# Minibinder mutants at a helical face of OmpA

The target was OmpA, an outer membrane protein from Pseudomonadaceae, and the sequence used may represent a single domain. The site was a helical face rich in arginine and leucine, together with its neighboring loops.

Target sequence: MVRFAQSAEGQAIVAQSGFVAQTVQALKVQPTAQMPADYQALARKAERLSVNFRFAQGSARLDNKAQQDLKRVAEYLKTSDKLNQHVTLVGFGDAKSDPARAALLSRLRAMAVRRELLKSGVTFRDIVGLGDEMPVATNEIDDGRIKNRRVEVWVQ

Starting minibinder, 75 residues: PRTLAELLGPGYVEELLRAARELIRSFREDPDPDPDFADFALGFGRRLREDLPDNPEARRLAELVFEAIREARAA

Here is the predicted structure of the unmutated complex.
């Protein structure tokens, strides 16, 4: 097993089977007119990381999965020579809350992610909270709302 | 290891204090709060005291957060 895993063929199989799926990637997002102006401006100048962080309703607490994802994001930022670049955290909520609460929670979620990434030596420039804007799933069921309650990491 | 406030600097302190004031306003303007939002706000108040233990304004705002939640629940 160890000999096979260290071979070129073993490394390719590990990459295909899931190791690549855990790799953080920076993705170019095409700006659209339907996006909020701040998000469009961000998309023109930055790339979104493939990992985001999700939250329970009414919460900015990071669970064990988020802590693991934070380690991968911090490692990406350290090894990709992006520590001297602008990192922007964008928080979101679901449409279940009123807009003012969604905006507040979305900002506080981004601050929670910043707090944890700073412990790993990452420096940050900006935090944005977009409230219930840009849902990625339906707000009519719990599974959709979980996906909307998130923080995205952007690098430029 | 440094405290979180030392790592994040004065901009972080200002952001926390502003968030606390917005949170207090939210409970005062909507006295029938969602229980999950109230639980979050209790956690925020505790975090404010933990992160800024020597900041008198943070202590005052944390107590106002707790008071706003108590008043909303009593209504």
């Amino acid at each position: 097993m160890v000999r096979f895993a260290q071979s070129a063929e073993g490394q390719a199989i590990v990459a295909q089977s899931g190791f690549v799926a855990q790799t953080v990637q920076a993705l170019k997002v095409q700006p659209t007119a339907q996006m909020p102006a701040d998000y469009q401006a961000l998309a023109r100048k930055a790339e979104r990381l493939s990992v985001n962080f999700r939250f329970a309703q009414g919460s900015a607490r990071l669970d064990n999965k988020a802590q693991q994802d934070l380690k991968r994001v911090a490692e990406y930022l350290k090894t990709s020579d992006k520590l001297n670049q602008h990192v922007t955290l964008v928080g979101f909520g679901d449409a279940k809350s009123d807009p003012a609460r969604a905006a507040l929670l979305s900002r506080l979620r981004a601050m929670a992610v910043r707090r944890e990434l700073l412990k790993s030596g990452v420096t940050f420039r900006d935090i944005v909270g977009l409230g219930d804007e840009m849902p990625v799933a339906t707000n009519e069921i719990d599974d959709g709302r979980i996906k909307n309650r998130r923080v995205e990491v952007w690098v430029q | 290891p440094r405290t979180l406030a030392e790592l994040l600097g004065p901009g972080y302190v200002e952001e926390l204090l502003r968030a606390a004031r917005e949170l207090i306003r939210s409970f005062r303007e909507d006295p029938d709060p969602d229980p999950d939002f109230a639980d979050f706000a209790l956690g925020f108040g505790r975090r404010l005291r933990e992160d800024l233990p020597d900041n008198p304004e943070a202590r005052r705002l944390a107590e106002l957060v707790f008071e706003a939640i108590r008043e909303a629940r009593a209504a």

All structures were predictions, and every outcome was computed from the modelled interface rather than measured. Each mutant was made from, and compared with, the best design so far, called the incumbent. Residues belong to the binder unless marked as the target's or OmpA's.

## Helix 3 along the target helix

D51->F replaced a helix 3 aspartate that formed a salt bridge with OmpA R115. According to the structural model, the mutation decreased binding. The mutant could not be placed reliably on the target, perhaps because a phenyl ring could not replace the charge pairing.

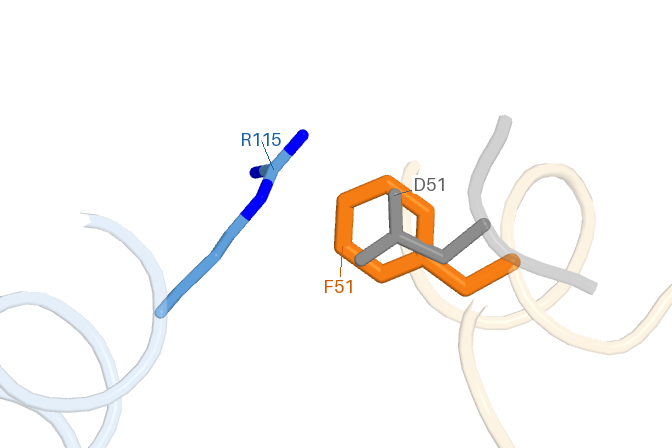
D51->F beside OmpA R115, with the old side chain gray, the new one orange and target residues blue. Throughout, dashed lines are the polar contacts of just the one model drawn; only those that persist from model to model count as bonds in the text.

D36->Y changed an aspartate early in helix 3 that rested against OmpA Q57. The predicted affinity trailed that of the incumbent. No dependable binding geometry emerged, though a bulky neutral ring may have suited this basic neighborhood less than a small acid did.

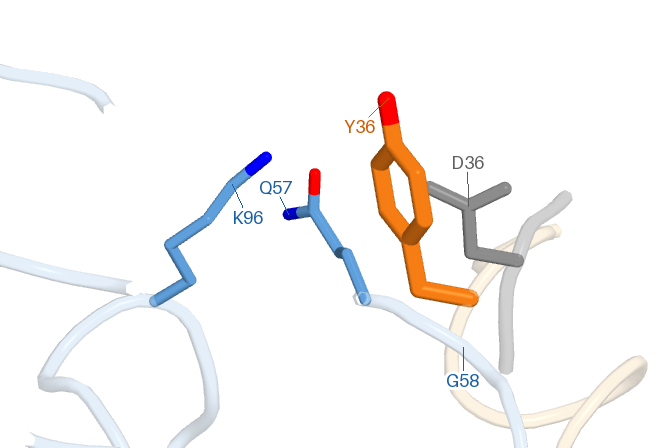
D36->Y with OmpA Q57, G58 and K96.

F37->L + F40->M altered helix 3, where F37 lay against OmpA R101 and L105, and F40 against OmpA G58, A60, L105 and L108. Versus the incumbent, this mutant was predicted to be a far stronger binder, and both mutations were carried forward. L37 kept the same partners, while M40 exchanged target G58 for F55 and R109, and binder D34 gained a salt bridge to OmpA K96. Flexible methionine may have fitted better between the target's loop and helix, but neither mutation was tested alone.

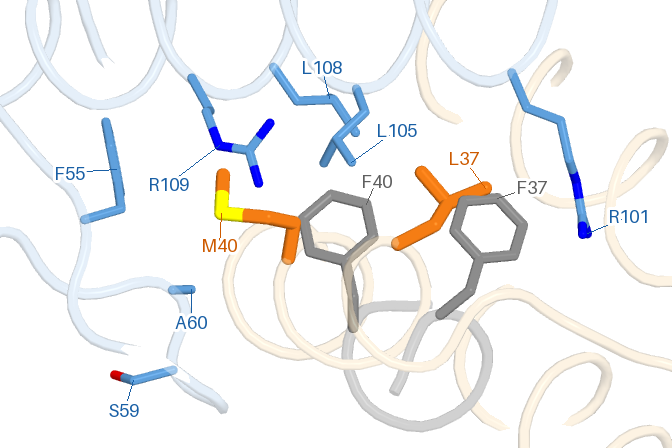
F37->L + F40->M among OmpA F55, A60, R101, L105, L108 and R109.

## Polar contacts and the binder loop

S26->D changed a helix 2 serine hydrogen-bonded to OmpA R101. Set against the incumbent, its modelled binding was far inferior. The complex was too uncertain to read. Although aspartate complements arginine in charge, this close approach may have required serine's small hydroxyl side chain.

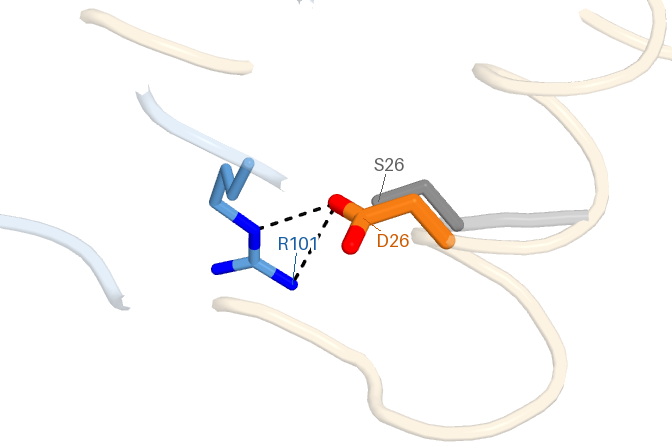
S26->D next to OmpA R101.

D51->S removed the helix 3 carboxylate that touched and paired with OmpA R115. Relative to the incumbent, it was predicted to be very detrimental to binding. No trustworthy placement resulted. With both a large and a small neutral replacement faring worse, the negative charge seemed to be what mattered.

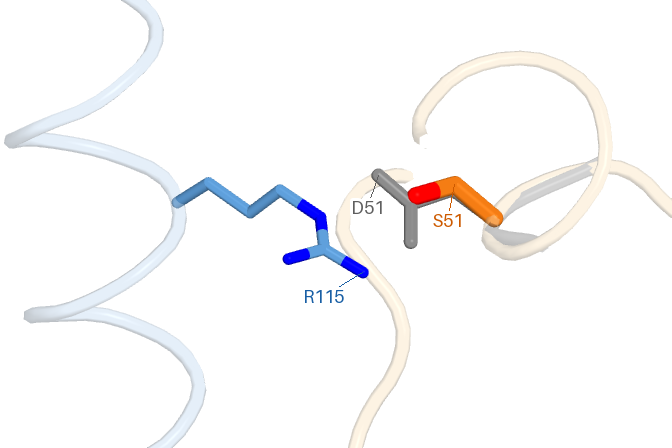
D51->S near OmpA R115, with the mutant laid onto the earlier design's pose.

F27->Y added a hydroxyl to a helix 2 ring that only grazed OmpA R101. The predicted effect was much weaker binding. Y27 remained peripheral, M40 lost OmpA F55, and R18 came near the like-charged OmpA R107. The hydroxyl may have disturbed how the binder's helices were seated.

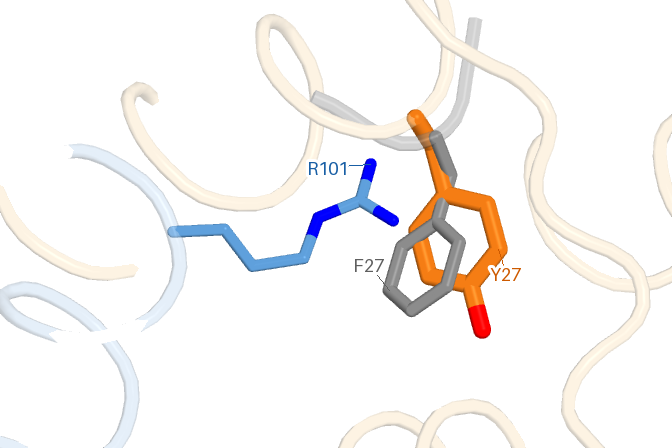
F27->Y beside OmpA R101.

D32->W + P33->E + F44->K changed two loop residues at the fringe of OmpA R101 and a helix 3 ring resting on OmpA L108. In the structural model, binding decreased sharply. W32 found no stable partner, whereas E33 engaged OmpA K96, S97 and R101. D30 lost its salt bridge to that arginine, and K44 only brushed OmpA L108 and M111. Trading a hydrophobic ring for a charge plausibly outweighed the new polar contacts, although the mutations were not separated.

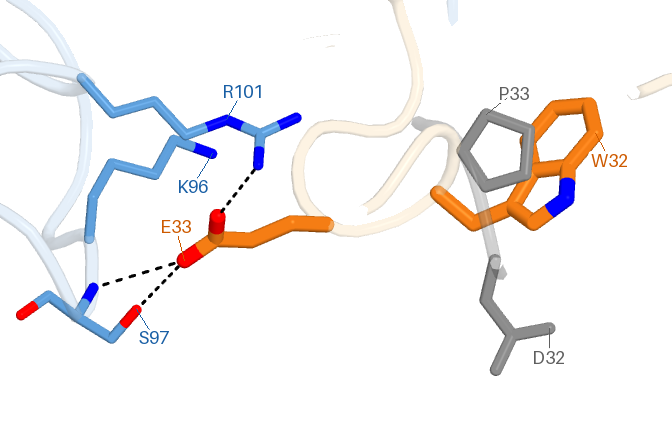
D32->W + P33->E with OmpA K96, S97 and R101, the old binder laid onto the new pose.

L16->T + D34->Y replaced a helix 2 leucine in marginal contact with OmpA M111 and the loop aspartate paired with OmpA K96. The computed affinity fell far short of the incumbent's. T16 stayed marginal, and Y34 merely skimmed OmpA S97, R101 and L105. Target K96 lost its salt bridges to both D34 and D36 of the binder, a possible source of the decline.

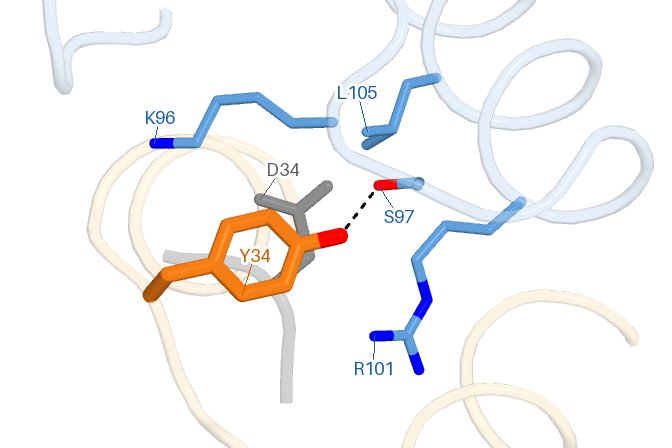
D34->Y among OmpA K96, S97, R101 and L105.

## The central leucine patch and its borders

L23->V + L37->W changed a helix 2 leucine covering OmpA L104 and L108 and a helix 3 leucine against OmpA R101 and L105. Versus the incumbent, this was modelled as a much weaker binder. V23 retained only a faint contact with OmpA L104, which W37 now reached, and E15 lost its salt bridge to OmpA R114. Redistributing bulk in the center may have displaced helix 2.

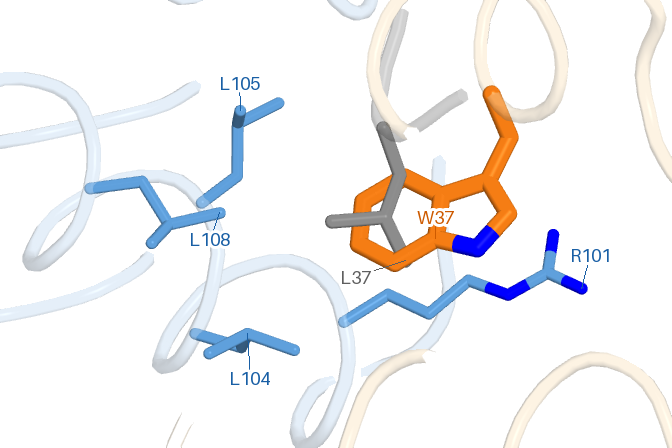
L37->W against OmpA R101, L104, L105 and L108.

L37->Y changed only the leucine contacting OmpA R101 and L105. Compared with the incumbent, its predicted binding was far inferior. Y37 held the same partners, but E15 and A19 came away from OmpA M111, and E15 from OmpA R114. As with tryptophan, a large ring bearing a polar group may have been accommodated at helix 2's expense.

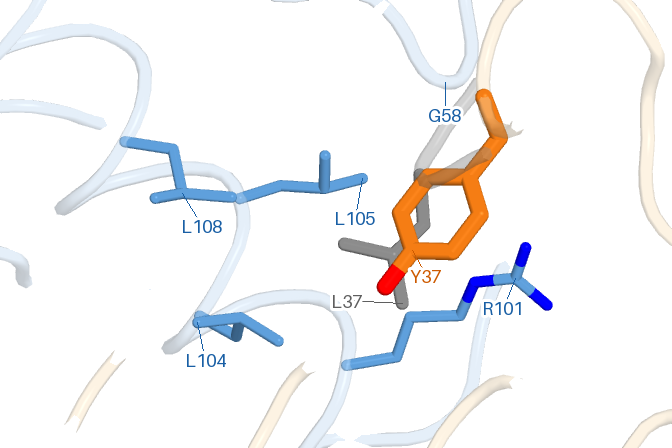
L37->Y with OmpA G58, R101, L104, L105 and L108.

L37->M + D51->L altered that same leucine and the aspartate paired with OmpA R115. The combination was computed to be highly detrimental to binding. Its position on the target was unresolved. Losing the acid fitted the earlier results at position 51, leaving methionine's own effect unknown.

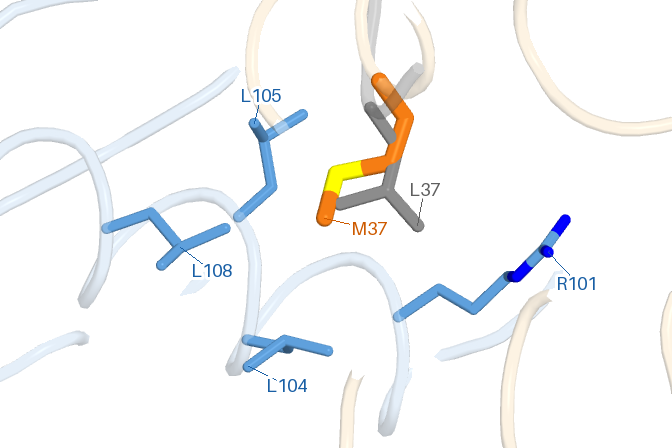
L37->M near OmpA R101, L104, L105 and L108, the mutant laid onto the earlier design's pose.

S26->R + M40->W replaced the serine bonded to OmpA R101 and the methionine nestled among OmpA F55, A60, L105, L108 and R109. The expected effect was much weaker binding. R26 put a positive charge beside OmpA R101, while W40 retained only OmpA A60 and L108. Both repulsion and the poor fit of a rigid indole could have contributed.

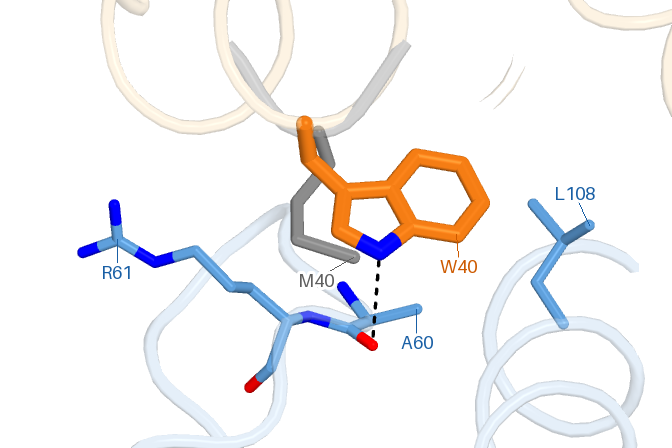
M40->W with OmpA A60, R61 and L108, the old binder laid onto the new pose.

E15->L + S26->K + D36->S removed side chains that formed a salt bridge with OmpA R114, hydrogen-bonded to OmpA R101 and paired with OmpA K96, respectively. According to the model, binding decreased greatly. No credible arrangement was obtained. Removing acids while adding a lysine presumably made the binder a poorer match for this positively charged face.

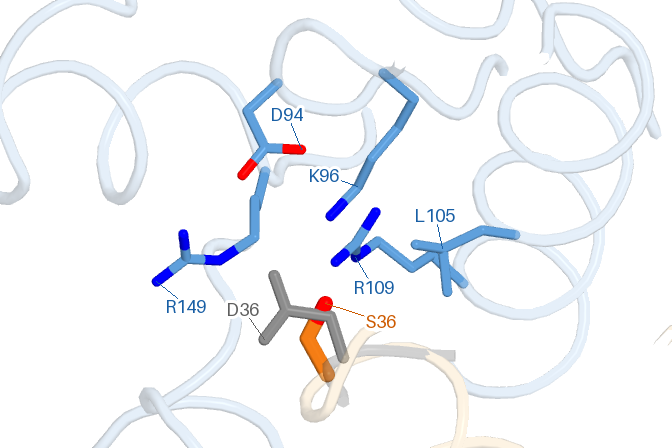
D36->S near OmpA D94, K96, R109 and R149, the mutant laid onto the earlier design's pose.

## The flanks of helices 1 and 3

R47->P replaced a helix 3 arginine lying against the like-charged OmpA R115. The predicted affinity roughly equalled the incumbent's, and the mutation was not kept. P47 still touched OmpA R115, while D34 and D36 gained salt bridges to OmpA R101 and R109, respectively. Relief of repulsion may have offset proline's usual cost in a helix.

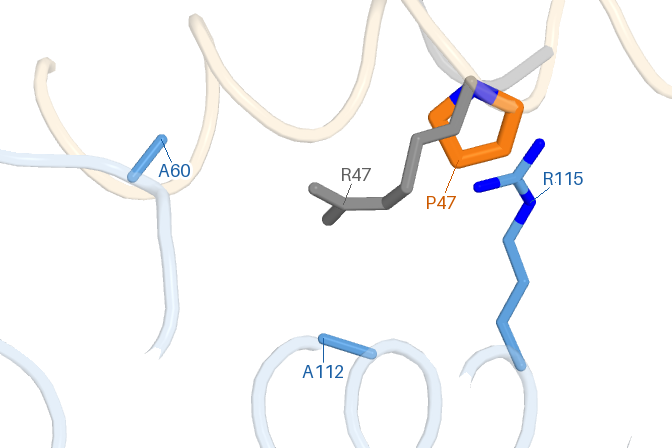
R47->P with OmpA A60, A112 and R115.

D36->Q neutralized the helix 3 aspartate that paired with OmpA K96 while sitting near the acidic OmpA D94. Versus the incumbent, the mutant was predicted to be a far weaker binder. Q36 settled against OmpA G58, D34 also lost OmpA K96, and M40 lost OmpA F55. Attraction to the lysine apparently mattered more than repulsion from the nearby acid.

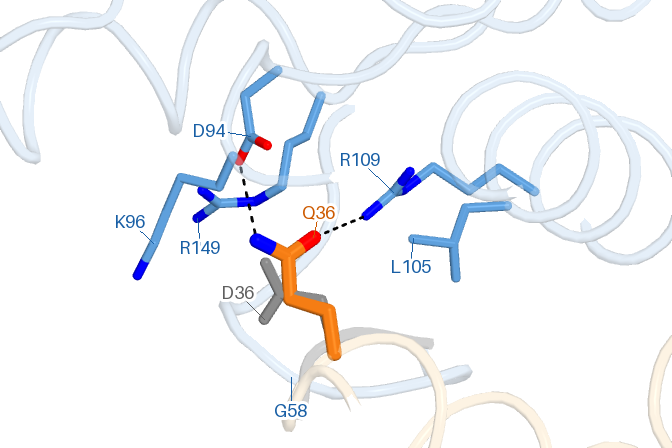
D36->Q among OmpA G58, D94, K96, R109 and R149.

L8->G deleted a helix 1 side chain that leaned on OmpA L118. Set against the incumbent, its modelled binding was superior, and it became the new incumbent. G8 had little contact, but L7 and Y12 now met OmpA L118. Glycine may have given these neighbors the room or backbone freedom to close in.

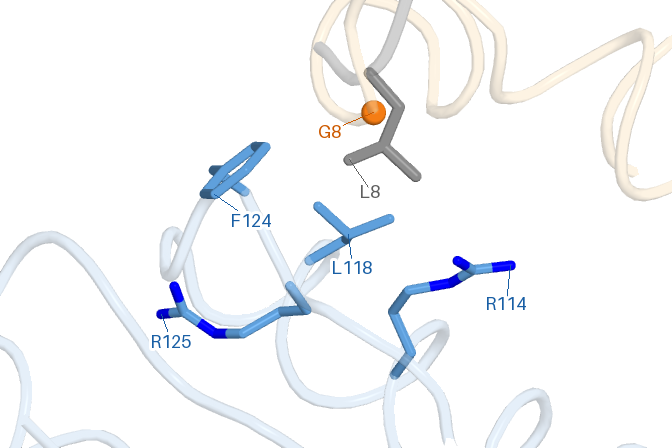
L8->G with OmpA R114, L118, F124 and R125.

L37->F + D39->N + R47->Y spanned helix 3, where L37 touched OmpA R101 and L105, D39 touched OmpA G58, and R47 touched OmpA R115. Relative to the incumbent, the set was predicted to be beneficial for binding, and all three were retained. Each kept its partners, N39 and Y47 hydrogen-bonded to the backbone of OmpA G58 and A60, respectively, and D36 gained salt bridges to OmpA R109 and R149. A better grip on the target loop and less charge repulsion could explain the gain, though no single mutation could be credited.

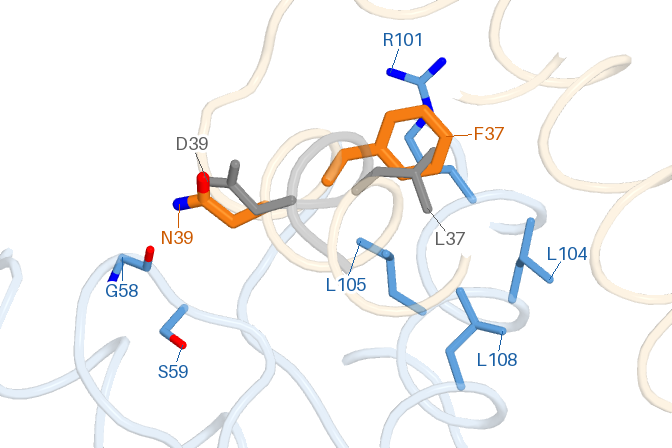
L37->F + D39->N with OmpA G58, S59, R101 and L105.

## Acids of helix 2 and the adjoining loop

E22->D + D32->H shortened a helix 2 glutamate that touched OmpA L104 and paired with OmpA R107, and replaced a loop aspartate grazing OmpA R101. The predicted effect was weaker binding. D22 preserved the glutamate's contacts, H32 had no persistent partner, and D34 lost its salt bridge to OmpA K96 as D30 gained one to OmpA R101. These contacts did not clearly explain the result.

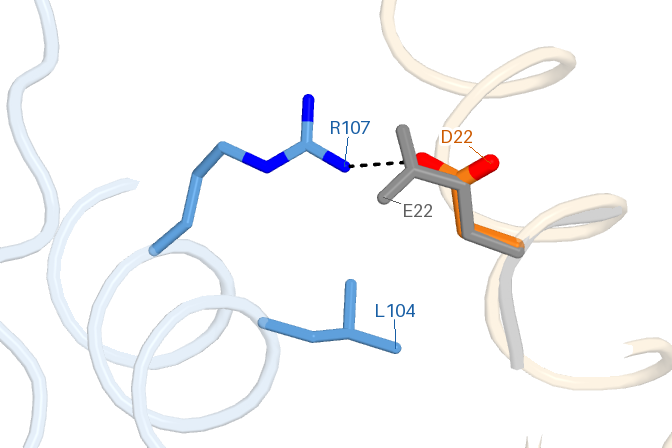
E22->D beside OmpA L104 and R107.

D30->N changed a loop aspartate that lay against OmpA R101 and made a backbone hydrogen bond to it. According to the structural model, the mutation left binding essentially unaffected, and the incumbent stayed. N30 reproduced those contacts, suggesting that they did not require a charge.

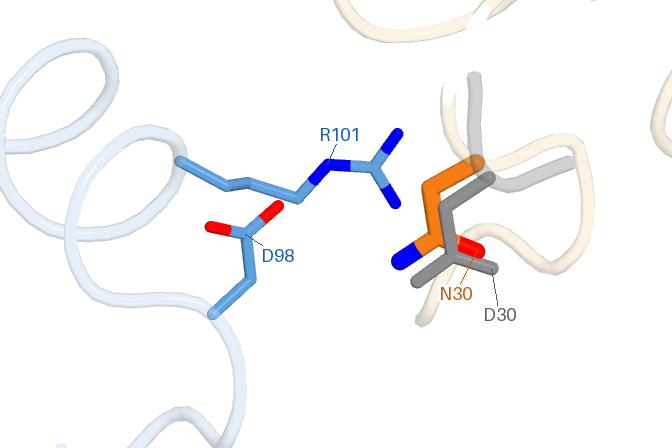
D30->N with OmpA D98 and R101.

## The whole interface

The best design carried L8->G + D39->N + F40->M + R47->Y, with position 37 back at phenylalanine. It was predicted to bind far better than the start, through a confidently modelled interface.

Final sequence: PRTLAELGGPGYVEELLRAARELIRSFREDPDPDPDFANMALGFGRYLREDLPDNPEARRLAELVFEAIREARAA

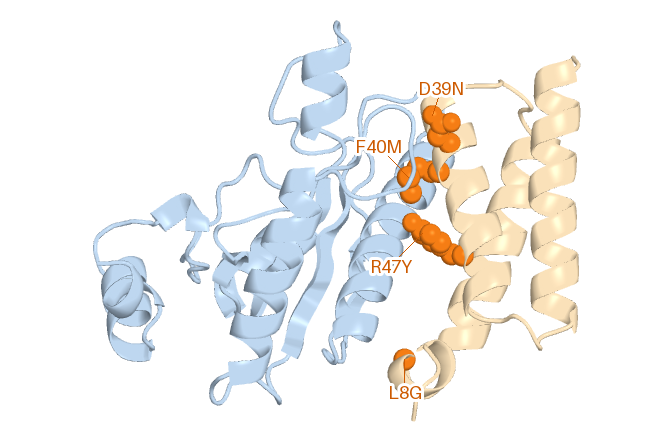
The final complex, with OmpA pale blue, the binder pale orange and side chains differing from the start as orange spheres.

The predictions favored a hydrophobic center of L23, F37, M40 and F44 over OmpA L104, L105 and L108, with leucine also accommodated at 37. Around it they favored acids facing the target's bases: E15 for OmpA R114, E22 for OmpA R107, D34 and D36 for OmpA K96, and D51 for OmpA R115. Single mutations supported the acids at 36 and 51 most directly, along with a small hydrogen-bonding serine at 26, whereas charge at 30 appeared dispensable. Glycine suited position 8, and N39 and Y47, adopted together with F37, offered hydrogen bonds to the target loop's backbone.

The predictions disfavored neutralizing 36 or 51, placing either charge at 26, and putting tyrosine at 27 or 37. Tryptophan at 37 or 40 and lysine at 44 also looked best avoided, although that evidence came only from combined mutations.